# Shaping a minibinder against a plant pantothenate kinase

Let's begin with a phenylalanine. It sits on a helix of our target, a pantothenate kinase from flowering plants, and the second helix of a 77-residue minibinder lies right across it.

Here is the target: MDCLVAGANFLLKAVRQEAFTYIDGVKEFVQIDHNDLYPYLLVNIGSGVSMIKVDGDGLFERVSGTSIGGGTFWGLGNLLTKCKSFDELLELSHRGNHRVIDMLVGDIYGGMDYSKVGLPSRAIASSFGKAISEDKELDDYKPEDIARSLLRMISNNIGQISYLNALRFGLKRIFFGGFFIRGQSYTMDTISVAVNFWSKGEAKAMFLRHEGFLGAMGAFVSYDKQRLDDLLAKESLQLQVSTSPPVDTDYQSPLNGESIENETINCIIHTA

And here is the starting binder: GDDDDDDEEDEREIRKLLKRVRKAIKRGEKNNSDAIQDELLRALIEIRKLGRKNSSPKNRRMLMDGARSIIRFLRSN

Backbone model:
Amino acid sequence: MDCLVAGANFLLKAVRQEAFTYIDGVKEFVQIDHNDLYPYLLVNIGSGVSMIKVDGDGLFERVSGTSIGGGTFWGLGNLLTKCKSFDELLELSHRGNHRVIDMLVGDIYGGMDYSKVGLPSRAIASSFGKAISEDKELDDYKPEDIARSLLRMISNNIGQISYLNALRFGLKRIFFGGFFIRGQSYTMDTISVAVNFWSKGEAKAMFLRHEGFLGAMGAFVSYDKQRLDDLLAKESLQLQVSTSPPVDTDYQSPLNGESIENETINCIIHTA
Amino acid sequence: GDDDDDDEEDEREIRKLLKRVRKAIKRGEKNNSDAIQDELLRALIEIRKLGRKNSSPKNRRMLMDGARSIIRFLRSN
């Protein structure tokens, strides 16, 4: 948890083109002012889903989550298909048609929108709602259609719950990451569609360019600050480490462009 | 081994890493691809690993300067 948040904070501050939206196959980087980054919601999608409110460096709280995440996708997919791995199941989902399995609003209203409550005909009314036919066995369904319906069900619910938590806490930004995402275009698209649908266009899902590095970068920031403080005088280097004990000086410091005076003082201290 | 032999081997390893970093930054200034970004982030991880096993002030200073150059590049490009 601490390393993931520290990694996200580091990457969002250190990399000019880190955060992006992904809509209709189009990746678009979003510039975020360091002074306007907080607060944000970090949604980590592993086997389960954790939703973390981030208020600053070292200031975070797990505010919500769901047990229905990547583990549910894999578990149900494994049981319902012959896939031997998560990646095989995900690949199948790219080829599937969820409309064969899901009950859509249009299926209920004769191909029409339910305009009275703003539901388009293609919105899902019931995930797996068509699968109750007594005339069909499991083998009558294409594994790819099952995989796509599972992916869409889970992604849509994650997007809904994430948006509702962002709304509850007044958060402008929602970043999605974790094993379930891994930069997969369809996964990012389905989450983006869900957030857009539930927010009525007022929120956009965002992703991290270097999502796979969150843990490692968090560990780097925490460990490197301790080691680098031994080399650099603590009074001259201000790095903030979320898991470090309280200190007299702020460890949060830019690693670039320190003043000549600061480096001179650091050299004198460390050479003595 | 004594400490002097270990420090010289570590210094050679650090200089090799920093040479790769400098080359990657030059390539990235021309074309800042995902591959260059990944390479530089992996270099930061390697800098941490070398910093963990190094007590030499010279070696630590080289590692710090390498890390600073990577972060400056990422912030500017």

That phenylalanine is the target's F213, and the binder's D38, L41, R42 and I45 gather around it. Nearby, binder D34 forms a salt bridge with target R209. The binder's third helix runs from the target's L228 and L231 to its A14, V15 and R16.

Every structure here is computed, and so is every verdict on whether binding gains, loses or holds; nothing is measured. Mutations are always in the binder, and each variant is built from, and compared with, the best design so far.

## 1. Positions 45 and 77

I45->D/N77->Q underperforms in silico. On helix 2, I45 rests against the target's F213, A216 and M217, whereas aspartate keeps only F213. At the binder's tail, N77 has a backbone hydrogen bond with target R16, and glutamine finds no lasting contact. The binder also adopts a different pose. Putting a carboxylate on a hydrophobic patch is a plausible cost, but we cannot separate the two mutations. Both are dropped.

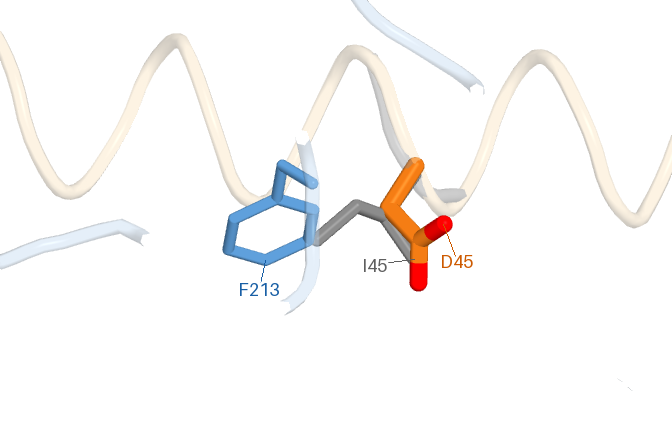
I45->D by target F213, with the old binder overlaid on the new pose, the old side chain gray, the new one orange and target residues blue. Here and below, any dashes link polar atoms that lie close in one sampled model; the discussion ignores those that don't recur across predictions.

## 2. Position 41

L41->I also underperforms in silico. This helix 2 leucine nestles among the target's L11, H210, F213 and M217. Isoleucine loses L11, the pose shifts, and binder L44 comes away from M217. The two side chains are isomers, but isoleucine branches closer to the backbone, so I infer that shape matters here as well as hydrophobicity. Leucine stays.

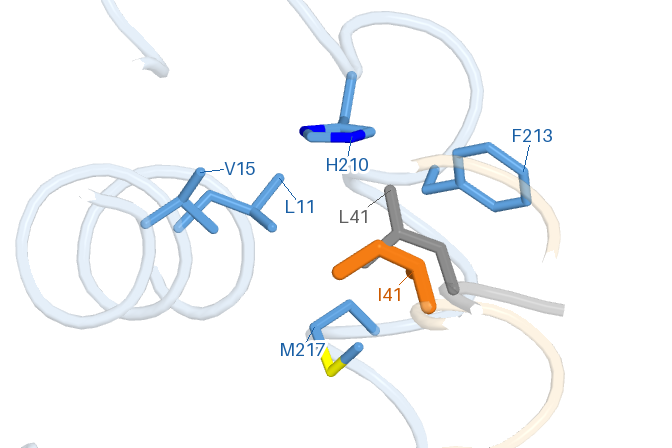
L41->I among target L11, V15, H210, F213 and M217.

## 3. Position 74

With L74->V, the design underperforms by a wide margin in silico. Near the end of helix 3, L74 leans on target V15 and makes a backbone-to-backbone hydrogen bond with R16. The variant has no reliable pose, so we have no new contacts to read. Valine is shorter and less comfortable in a helix, which might disturb both the packing and the backbone pairing. We keep L74.

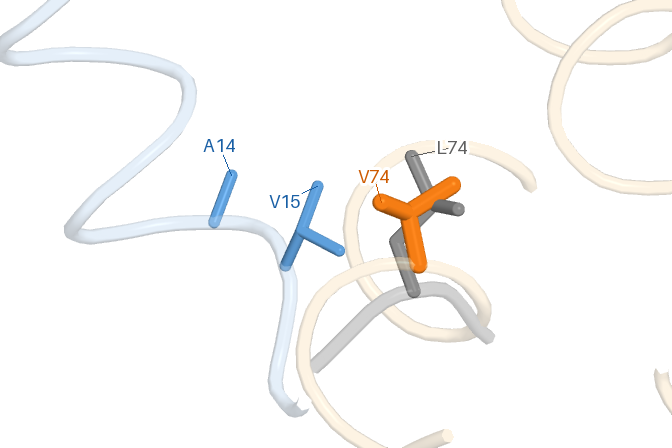
L74->V near target A14 and V15, overlaid on the earlier pose.

## 4. Position 41

L41->W underperforms badly in silico. Leucine's fit among target L11, H210, F213 and M217 gives way to a complex that cannot be modelled with confidence. The tryptophan ring is probably too bulky for that space. Taken with isoleucine, this suggests a pocket that is particular about shape, and L41 remains.

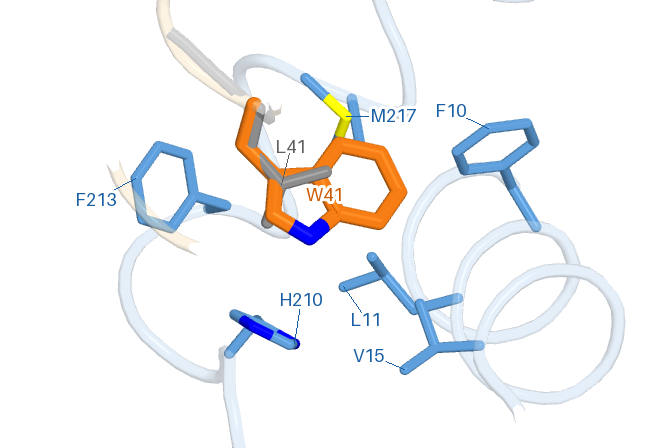
L41->W beside target F10, L11, V15, H210, F213 and M217, overlaid on the earlier pose.

## 5. Position 61

R61->E outperforms the starting design in silico, and by a lot. The arginine, on helix 3, has no consistent contact with the target. Glutamate forms a salt bridge with target R227, and the pose shifts. Notice that binder R60 starts out close to R227 too, positive facing positive. Reversing a charge here likely turns an unfriendly neighborhood into an attractive one. This becomes the best design so far.

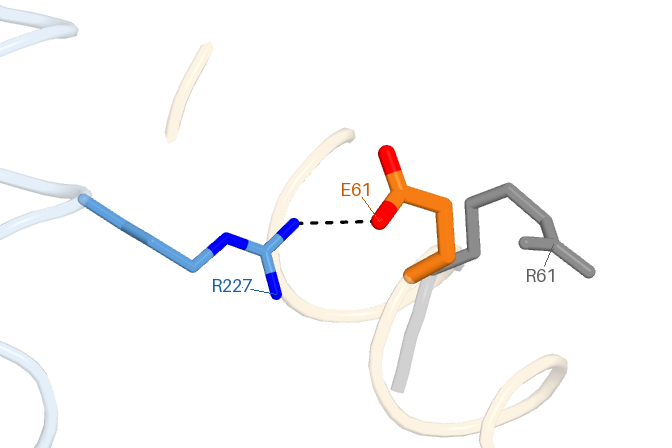
R61->E by target R227, with the old binder overlaid on the new pose.

## 6. Positions 41 and 52

In silico, L41->K/R52->M underperforms severely. Beforehand, L41 fills its largely hydrophobic pocket and R52, further along helix 2, lies against target Y223. Afterward, no dependable pose emerges. Burying a lysine's charge is the natural suspect, given the other results at 41, although R52->M may contribute. Neither is kept.

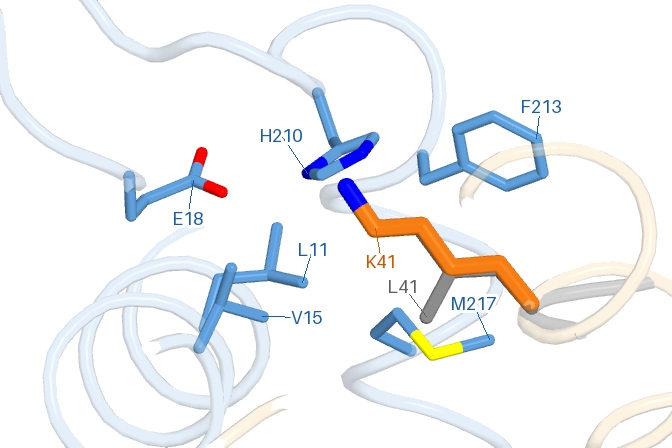
L41->K beside target L11, V15, E18, H210, F213 and M217, overlaid on the earlier pose.

## 7. Positions 60 and 68

R60->H/R68->E outperforms the best design so far in silico. Both positions are on helix 3. R60 only grazes target Y223, while histidine packs against and hydrogen bonds with Y223 and D224. At 68, glutamate preserves the arginine's contact with target L231 and adds a salt bridge to R227.

The neighbors respond as well: binder D65 now pairs with R227, and L63 settles on Y223 as R48 leaves it. Better charge matching and new hydrogen bonds could each explain the gain, so neither mutation gets sole credit. Both go forward, alongside E61.

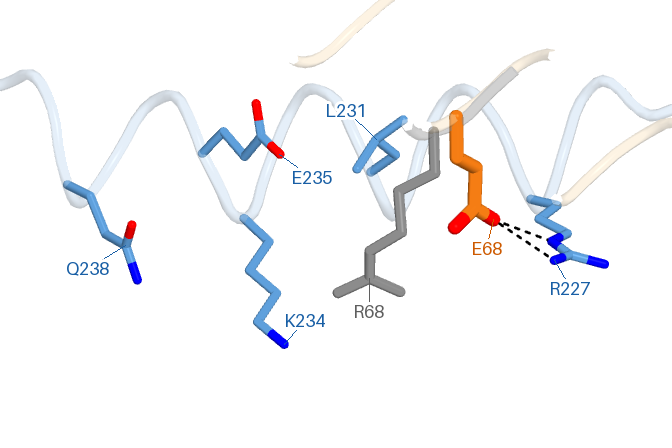
R68->E with target R227, L231, K234, E235 and Q238.

## 8. Positions 37 and 38

Q37->E/D38->I roughly ties the best design so far in silico. On helix 2, Q37 lies against the target's R209 and H210, and glutamate exchanges that for a salt bridge with R209. Isoleucine at 38 retains aspartate's contact with F213 and also reaches target Q252. A new salt bridge, then, is no guarantee of progress, perhaps because binder D34 already serves R209. We leave this pair behind.

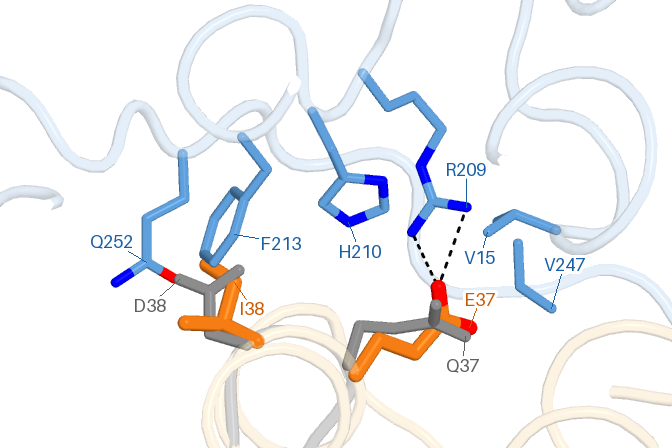
Q37->E/D38->I near target V15, R209, H210, F213, V247 and Q252, with the old binder overlaid on the new pose.

## 9. Positions 42 and 65

R42->Q/D65->G makes little difference in silico. On helix 2, R42 packs against target F213, whereas glutamine just brushes F213 and L255. On helix 3, glycine gives up D65's salt bridge and hardly meets R227. With binder E61 and E68 still present, that aspartate may be dispensable. Nothing is gained, so R42 and D65 stay.

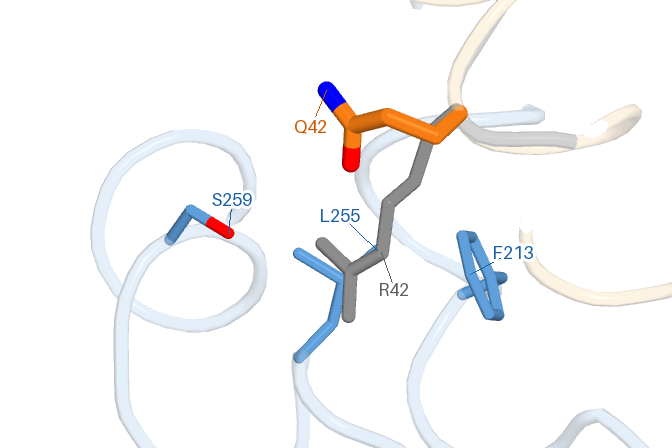
R42->Q near target F213, L255 and S259, with the old binder overlaid on the new pose.

## 10. Positions 75 and 76

R75->Q/S76->A performs about level in silico. At the end of helix 3, R75 hydrogen bonds to the backbone of target K13 and L232, pairs its own backbone with A14, and packs against A14, L232 and E235. Glutamine holds on to all but L232. Serine and alanine at 76 both merely skim target R16, and binder R48 regains Y223. The L232 contacts look expendable, but the variant is not adopted.

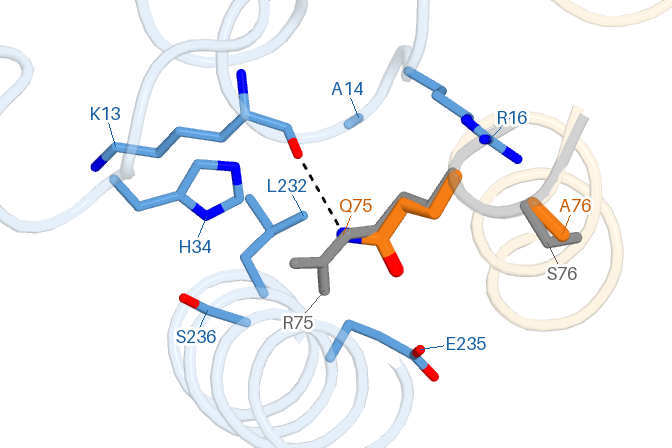
R75->Q/S76->A among target K13, A14, R16, H34, L232, E235 and S236.

## 11. Position 75

R75->Q on its own again holds even in silico. Glutamine releases target L232 while maintaining the hydrogen bonds to K13 and A14 and the packing on A14 and E235. This tells us that position 75 apparently needs no positive charge. Without an improvement, R75 stays.

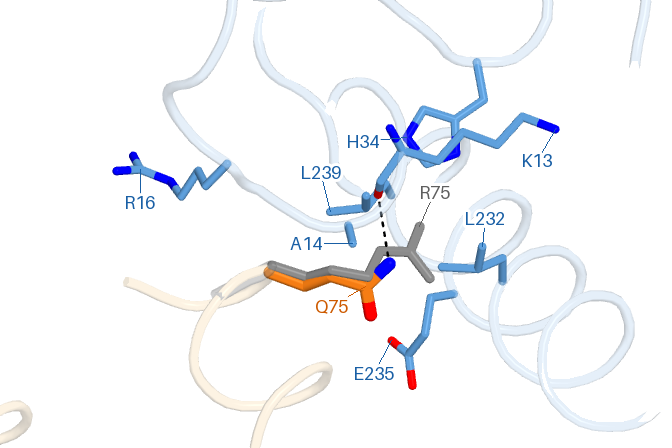
R75->Q among target K13, A14, R16, H34, L232, E235 and L239.

## 12. Positions 37 and 75

Q37->Y/R75->V underperforms in silico. Tyrosine touches the target's R209 and H210, just as glutamine does. Valine still meets A14 and E235, but it loses L232 and, unlike glutamine at 75, the hydrogen bond to K13. That missing bond may matter, though tyrosine's bulk or valine's poor helix propensity could also be responsible. Both are discarded.

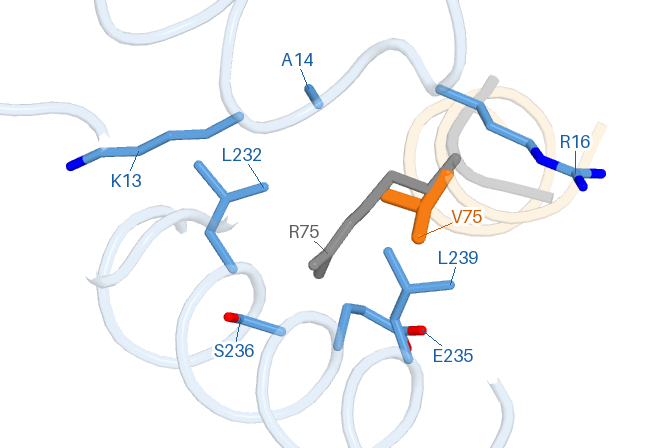
R75->V among target K13, A14, R16, L232, E235, S236 and L239.

## 13. Position 75

For R75->K, the in silico result is essentially unchanged. Lysine lets go of target L232 but preserves the contacts with K13, A14 and E235. Arginine, glutamine and lysine can all donate a hydrogen bond to K13's backbone, which may be why they are interchangeable. We stay with arginine.

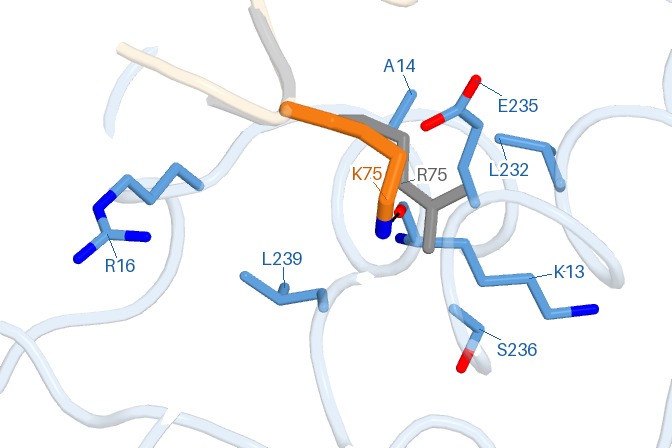
R75->K among target K13, A14, R16, L232, E235, S236 and L239.

## 14. Positions 67 and 76

A67->G/S76->N comes out on par in silico. Within helix 3, glycine forfeits alanine's contact with target F220, and asparagine, like serine, scarcely reaches R16. Both positions seem peripheral to the fit, and neither mutation is kept.

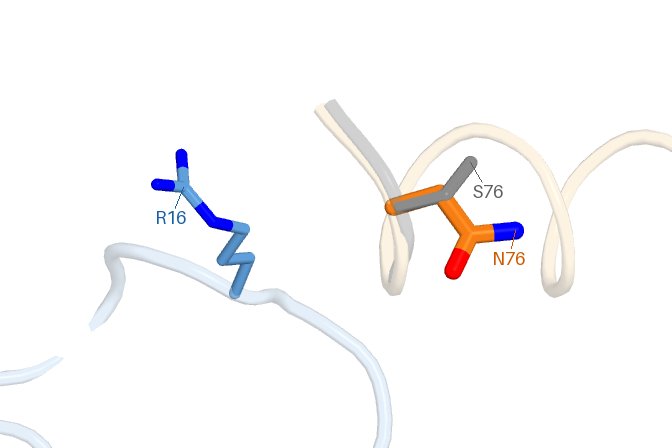
S76->N near target R16, with the old binder overlaid on the new pose.

## What this target wants

The best design overall is variant 7, carrying R60->H/R61->E/R68->E. It far outperforms the start in silico, with a confidently predicted interface.

Here is its sequence: GDDDDDDEEDEREIRKLLKRVRKAIKRGEKNNSDAIQDELLRALIEIRKLGRKNSSPKNHEMLMDGAESIIRFLRSN

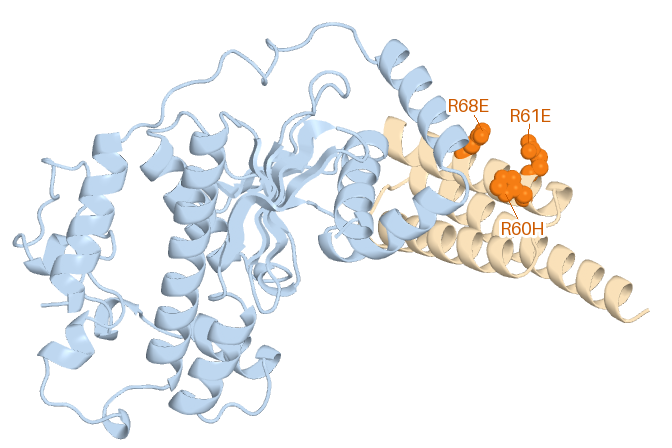
The final complex, with the target pale blue, the binder pale orange and the side chains that differ from the start as orange spheres.

First, the predictions favor well-fitted hydrophobic side chains. Keep binder L41 among target L11, H210, F213 and M217, and L74 against V15, with its backbone paired to R16. I45 probably belongs with them, though it is only changed as part of a pair. Avoid beta-branching or bulk at 41, valine at 74 and, more tentatively, charge at 41 or 45.

Second, they favor acidic side chains facing target R227. The clearest case is E61, supported by E68 together with H60, which hydrogen bonds to the target's Y223 and D224. Avoid crowding this area with arginines.

Finally, they favor a long hydrogen bond donor at binder position 75, able to reach target K13. Positions 38, 42, 65, 67 and 76 tolerate the substitutions tried, with no predicted gain in binding.